A tyrosine on a target helix marks this site, with leucines and acidic residues on the nearby helices and a long loop alongside. The target is a putative anti-sigma regulatory factor, a serine/threonine protein kinase from Methanoregula (possibly one domain of it), and the binder is a nanobody. Structures and binding effects here are inferred by computation, not observed.

Target: MPALTEFVIPARLEAVPGVAVAIEEFMKGTGFSVQAILDIQLALEEVIANSVEHGYQGSEGEIAICCEFRDGVLTVEISDRAPAFNPLVVADPDITSPLEERKIGGLGIYLVRQVTDTVAYRYNEGKNILTLTKKKDR

Starting nanobody: QLQLVESGGGLVQAGGSMRLSCAASGTIRYMIVGWHRQAPGKQRELVAKIVFGITKYDDSVKGRFTISRDNTKNTVYLQMNSLKVEDTAVYYCAAASLLRNSKEYWGQGTQVTVSS

Modelled complex:
């Protein structure tokens, strides 16, 4: 049975725990595994952090999150109105650098790619829109 | 806090093989995990790192050392083949989370001694 939920949060990292709880409840209702839930919680944290820190950079703003489950596939759409920026063009992480010097943004999108089935970016009508998908494991 | 415990070190003849293990007290799935070494009088240097499916090796160990991990056992391995006297060092397991509140974790080290 299809399911849909929508969240609008302020562009602040303090909003992440509430999103994590909401996505867990949504995904449990559709039968995703604990590991898949943790993976998506991680991915959302990294995407939100990128929007807050790279996109808004201390400016006020909102982040909209729309989750849909249909035909065994979770689709999460995350949008903001920060200046246009495609995070998917960031190179793979430099794992040879000292850990303290690691760049957060580049590592975050790498994690998102590794724990989701697809990730896509578009800029439309003043919005950065990132779309993730995850298939429900059997 | 995550704890890392190395094992498998010891004395080995040049040309021989040895496998180091690093047991973590919690999940390492979302972490960069790796091995560093420190020879007497030298600075600690990276040997190998692994994150998901990507590995990186110091040039001096490429083709001889293989890093791997088992996320279900929260364990990281370093298979060391064709050992040289120059590989003699204390080997440290290290991990850092890819998550935003990243902390760096280090084991206490295990001695590897390669005799000629």
């Amino acid at each position: 049975m299809p399911a849909l939920t929508e969240f609008v949060i302020p562009a602040r990292l303090e909003a992440v725990p509430g999103v994590a709880v909401a996505i867990e409840e949504f995904m449990k209702g559709t039968g995703f595994s604990v590991q898949a839930i943790l993976d998506i919680q991680l991915a959302l944290e990294e995407v939100i952090a990128n929007s807050v820190e790279h996109g808004y950079q201390g400016s006020e703003g909102e982040i909209a999150i729309c989750c849909e489950f249909r035909d065994g596939v979770l689709t999460v759409e995350i949008s903001d109105r920060a200046p246009a920026f495609n995070p998917l063009v960031v190179a793979d992480p430099d794992i040879t650098s000292p850990l303290e010097e690691r760049k957060i943004g580049g590592l975050g999108i790498y994690l998102v790619r590794q724990v989701t089935d697809t990730v896509a970016y578009r800029y439309n009508e003043g919005k950065n829109i990132l779309t993730l998908t995850k298939k429900k494991d059997r | 806090q995550l704890q890392l415990v190395e094992s498998g070190g010891g004395l080995v003849q040049a040309g021989g093989s040895m496998r180091l293990s690093c047991a973590a007290s919690g999940t390492i799935r979302y972490m960069i995990v790796g091995w560093h070494r420190q020879a007497p009088g030298k600075q600690r240097e990276l040997v190998a790192k692994i994150v998901f499916g990507i590995t990186k090796y110091d040039d001096s160990v490429k083709g001889r050392f293989t890093i791997s991990r088992d996320n279900t056992k929260n364990t990281v391995y370093l298979q060391m083949n064709s050992l040289k006297v120059e590989d003699t060092a204390v080997y440290y397991c290290a991990a850092a989370s890819l998550l935003r509140n990243s902390k760096e974790y280090w084991g206490q080290g295990t001695q590897v001694t390669v005799s000629s």

Numbering is sequential along each chain, not by antibody convention. Each step mutates the parent, the best design so far. Mutated residues are the binder's, and the partners they touch are the target's.

Step 1. R29 in CDR1 forms a salt bridge with D39, and R100 in CDR3 forms one with E53. What do R29->Y and R100->T do to the predicted strength of the complex?

Result: They weaken it, and no reliable pose emerges. Losing both salt bridges is a plausible cause, though either mutation could be responsible.

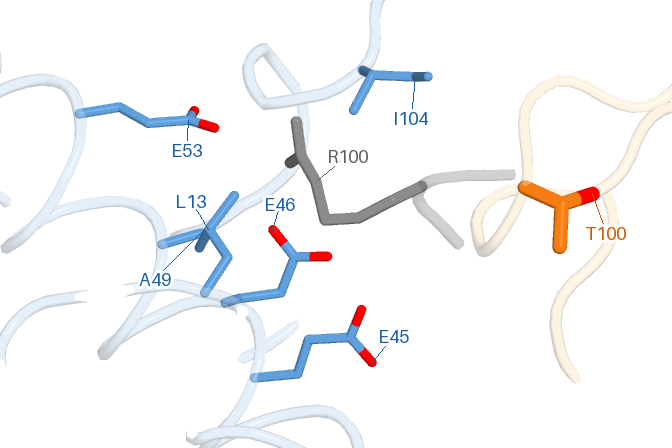
R100->T near target E45, A49 and E53, with the old side chain gray, the new one orange and target residues blue. The close-ups each come from a single predicted structure, whose polar contacts are dashed; some don't hold up in repeat predictions, and the text doesn't count them.

Step 2. R29 pairs with D39, and E104 sits near the like-charged E100. In CDR2, K49 hydrogen-bonds to the I95 and S97 backbone, while F52 rests against Y110, L111, Q114 and V115. How do R29->T, K49->T, F52->M and E104->Y affect the computed favorability of binding?

Result: It goes down, and the binder cannot be placed with confidence. Any relief of charge repulsion is probably outweighed by losses elsewhere.

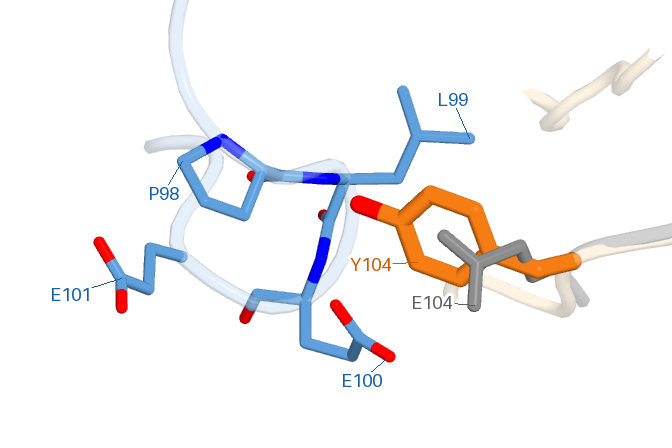
E104->Y near target L99 and E100, overlaid on the parent's pose.

Step 3. Beside R29 and its salt bridge, Y30 hydrogen-bonds to Q35 and D39 and touches L42. True or false: R29->K with Y30->N is predicted to favor binding.

Result: False; the pair is predicted to disfavor it, and the pose is uncertain. Lysine keeps the charge, so arginine's shape or tyrosine's reach may be what is missed.

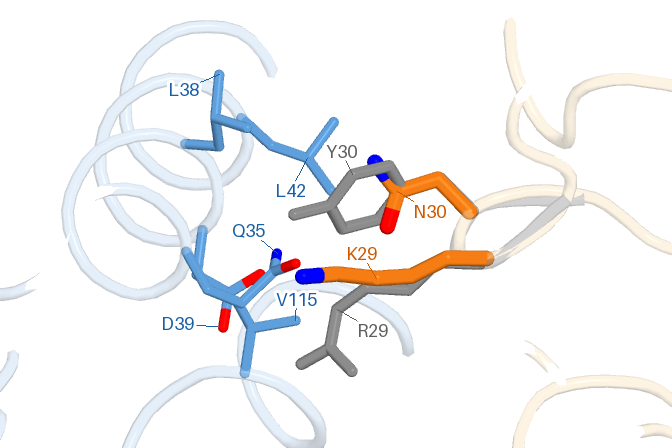
Y30->N and R29->K near target Q35, D39 and L42, overlaid on the parent's pose.

Step 4. K49 bonds to the target loop's backbone, and A95 in CDR3 grazes target L99. Do K49->L and A95->P weaken the modelled interaction?

Result: Yes, leaving no dependable pose. Leucine's side chain cannot hydrogen-bond, and proline may distort CDR3. The starting design remains the parent.

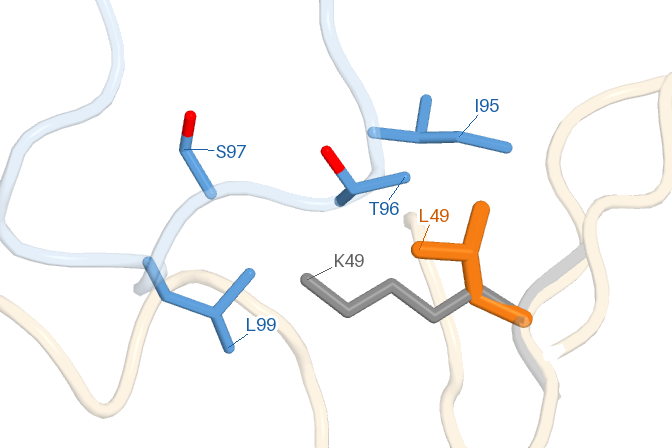
K49->L near target I95 and S97, overlaid on the parent's pose.

Step 5. In CDR2, I54 lies against I95 and Y110, and K56 against T96. What do I54->L and K56->Y do to the predicted strength of the complex?

Result: They strengthen it, and both are kept. The old contacts persist, while L54 adds P93, Y56 adds I95, and the binder's G53 backbone bonds to Y110. Fuller coverage of the loop's nonpolar side chains probably helps.

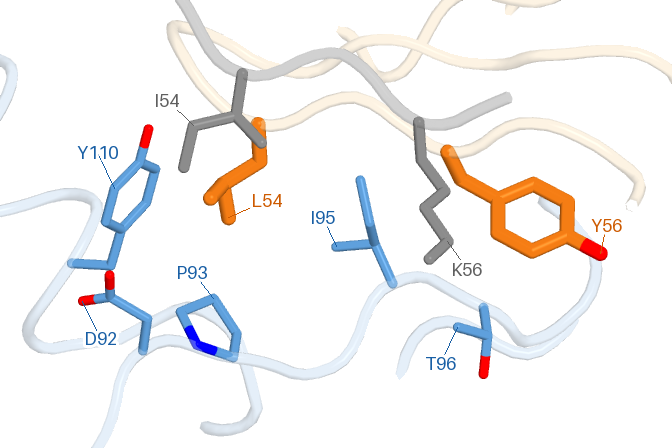
I54->L and K56->Y near target P93, I95, T96 and Y110.

Step 6. F52 covers the patch around Y110, and L98 in CDR3 meets L107 and L111. How do F52->G and L98->D affect the computed favorability of binding?

Result: It falls sharply, with no trustworthy pose. Removing a ring and placing a charge against leucines probably undoes the hydrophobic packing.

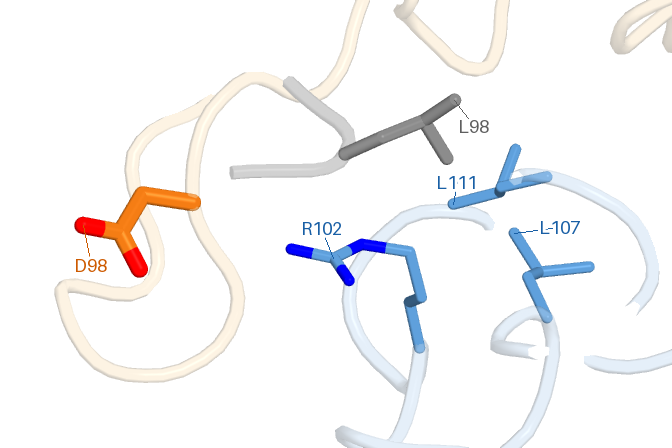
L98->D near target L107 and L111, overlaid on the parent's pose.

Step 7. K49 bonds to the I95 and S97 backbone, and R100 makes salt bridges with E45 and E53. True or false: K49->Y with R100->G is predicted to favor binding.

Result: True, and both carry forward. Y49 lies against target L99 and hydrogen-bonds to R102, while the G100 backbone bonds to E45. The R100 salt bridges appear dispensable here, which casts suspicion on R29->Y in step 1.

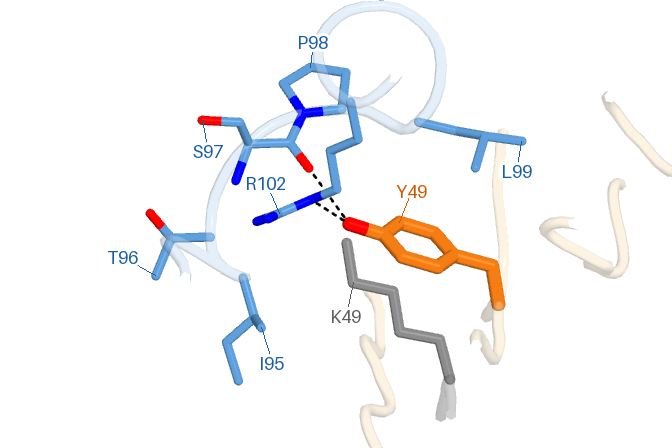
K49->Y near target I95, S97, L99 and R102.

Step 8. L98 now only brushes L42, E45 and L107, while S102 in CDR3 contacts K103. Do L98->S and S102->V weaken the modelled interaction?

Result: Yes, greatly, and no pose is convincing. Such light contacts hardly explain the size of the loss; perhaps the leucine also supports CDR3's shape.

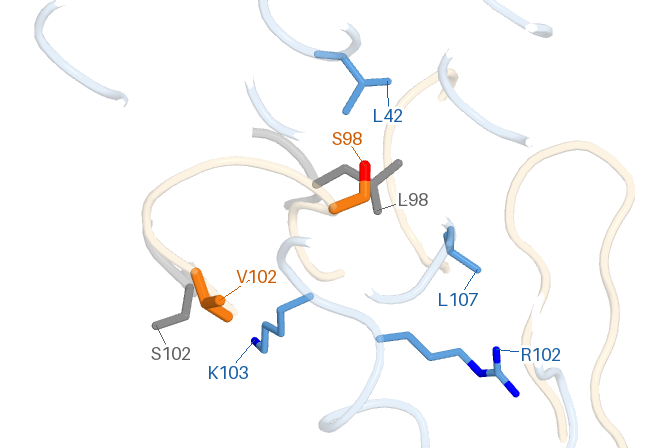
L98->S and S102->V near target L42, K103 and L107, overlaid on the parent's pose.

Step 9. Y49 engages target L99 and R102, while A96 in CDR3 has no steady partner. What do Y49->K and A96->Y do to the predicted strength of the complex?

Result: They strengthen it, and both are kept. The restored K49 only skims the loop, but Y96 lies against R102 and bonds to its backbone, possibly taking over the former tyrosine's role.

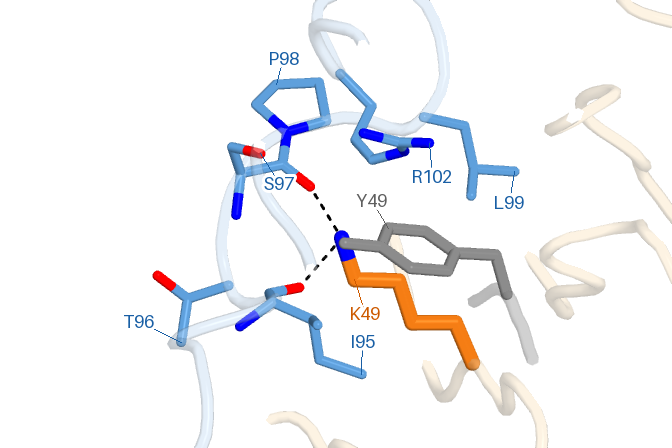
Y49->K near target I95, S97, L99 and R102.

Step 10. G34 in CDR1 makes no lasting target contact, and Y96 holds R102. How do G34->N and Y96->L affect the computed favorability of binding?

Result: It goes up, giving a new parent. L96 still touches R102, without the hydrogen bond, and N34 finds no steady partner. The contacts do not explain the gain.

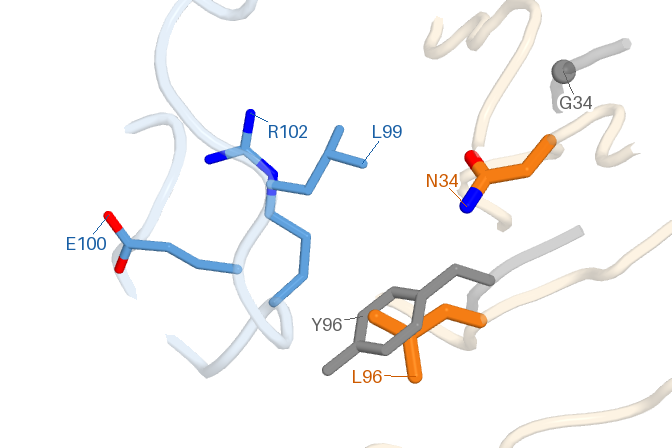
Y96->L and G34->N with target L99, E100 and R102.

Step 11. The G53 backbone bonds to Y110, L54 and Y56 cover the loop around I95, and S102 grazes R102, K103 and I104. True or false: G53->N, L54->Y, Y56->R and S102->Y together are predicted to favor binding.

Result: False; predicted binding is about the same, so the parent stays. Y102 bonds to E45, while contacts with P93 and T96 disappear and those with I95 and Y110 survive. Gains and losses may cancel.

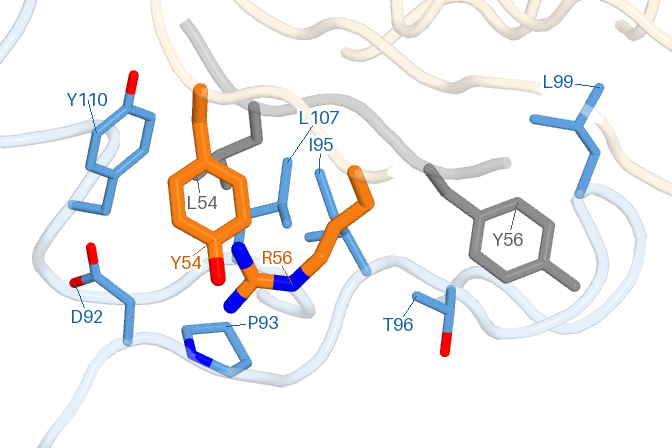
L54->Y and Y56->R near target P93, I95, T96 and Y110.

Step 12. R29 touches Q35 and pairs with D39, and L96 rests on R102. Do R29->F and L96->V weaken the modelled interaction?

Result: Yes, by a wide margin. F29 meets V115 instead, and the shorter V96 scarcely reaches R102. The lost salt bridge is a likely contributor, consistent with the earlier R29 replacements, although lysine's charge was not enough alongside Y30->N.

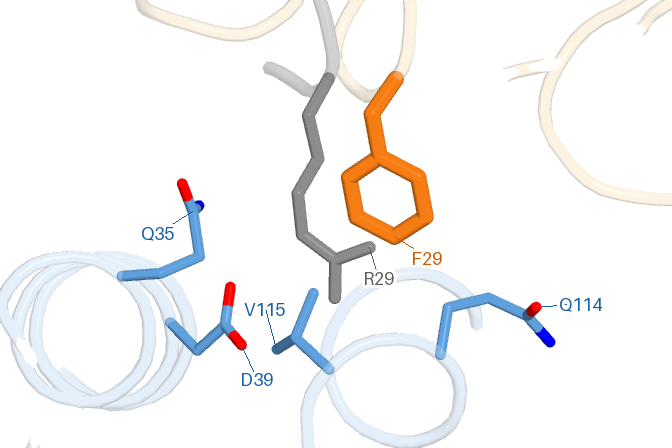
R29->F with target Q35, D39 and V115.

Step 13. The G53 backbone bonds to Y110, T55 grazes I95, N101 has no steady partner, and S102 skims the loop around K103. What do G53->D, T55->I, N101->G and S102->P do to the predicted strength of the complex?

Result: They strengthen it, and all four are kept. D53 retains the backbone bond, the other three touch the target only lightly, and binder Y30 gains a bond to the D39 backbone. Glycine and proline may settle CDR3 into a useful turn, but no mutation is isolated.

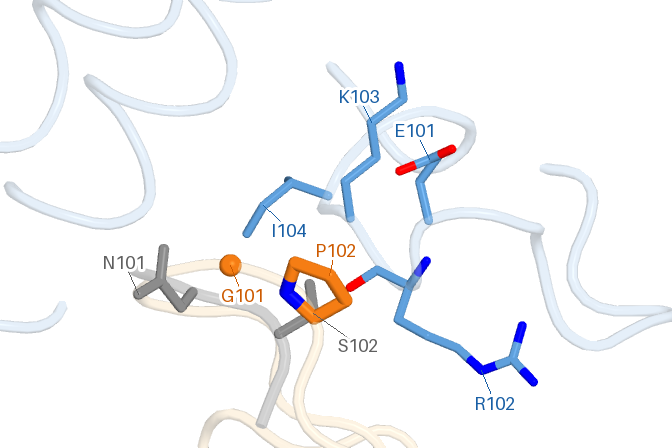
S102->P and N101->G near target R102, K103 and I104.

Step 14. I55 just reaches I95, and E104 has no steady target contact. How do I55->T and E104->D affect the computed favorability of binding?

Result: It drops steeply. T55 and D104 merely graze target I95 and L99, respectively. Elsewhere, binder Y30 loses its packing and backbone bond with D39, and F52 loses L42, suggesting an indirect effect.

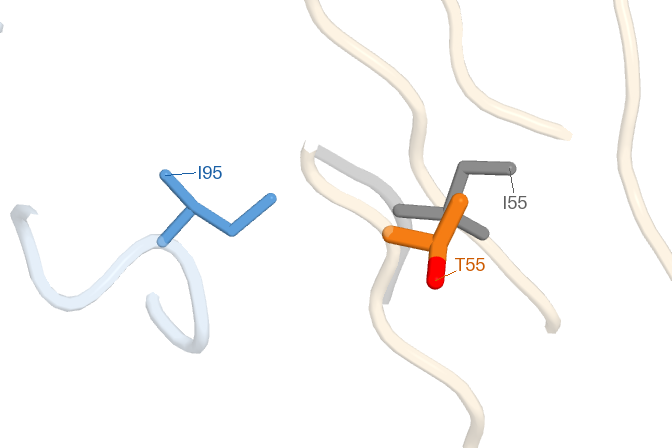
I55->T near target I95.

Step 15. The D53 backbone bonds to Y110, L98 rests on L111, and G100 and G101 brush E45. True or false: D53->R, L98->A, G100->T and G101->K together are predicted to favor binding.

Result: False; they are predicted to disfavor it strongly. The pose shifts, R53 lacks the Y110 bond, A98 meets L107 instead of L111, and binder F52 leaves L42. A smaller hydrophobic side chain and the loss of flexible glycines may both contribute.

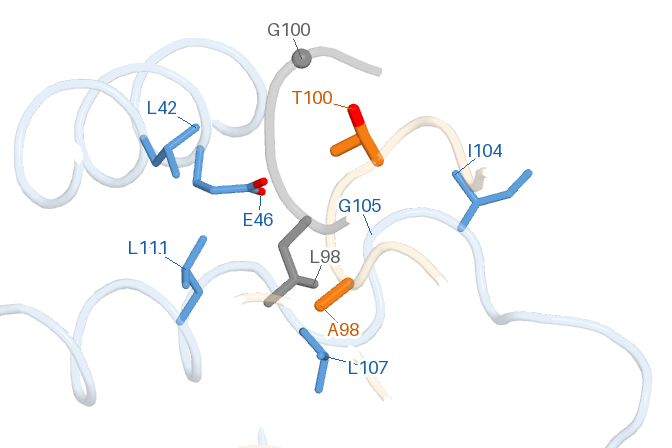
L98->A and G100->T near target E46, L107 and L111.

The best design comes from step 13 and is predicted to bind far better than the start. It carries G34->N, G53->D, I54->L, T55->I, K56->Y, A96->L, R100->G, N101->G and S102->P.

Final nanobody: QLQLVESGGGLVQAGGSMRLSCAASGTIRYMIVNWHRQAPGKQRELVAKIVFDLIYYDDSVKGRFTISRDNTKNTVYLQMNSLKVEDTAVYYCAALSLLGGPKEYWGQGTQVTVSS

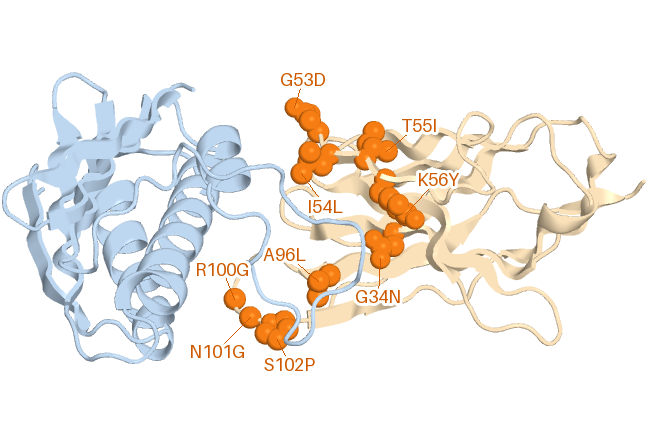
The final complex, with the target pale blue, the binder pale orange and side chains that differ from the start as orange spheres.

Against this target, the predictions favor hydrophobic side chains on the helices: binder F52 against L42, Y110, L111 and V115, with binder L98 on L111 and binder L99 on L42. They favor arginine at binder position 29 and tyrosine at 30 to engage Q35 and D39. On the target loop, they favor binder L54 and Y56 around I95 and a hydrogen-bond donor at 49, with the nearby backbone of 53 bonding to Y110. Glycines and proline suit binder positions 100 to 102, where salt bridges appear unnecessary.

Because mutations always come in groups here, each individual role is an inference. With that caution, the predictions argue against replacing R29, Y30 or F52, making L98 small or polar, or assuming that peripheral binder positions such as 55 and 104 are free to change.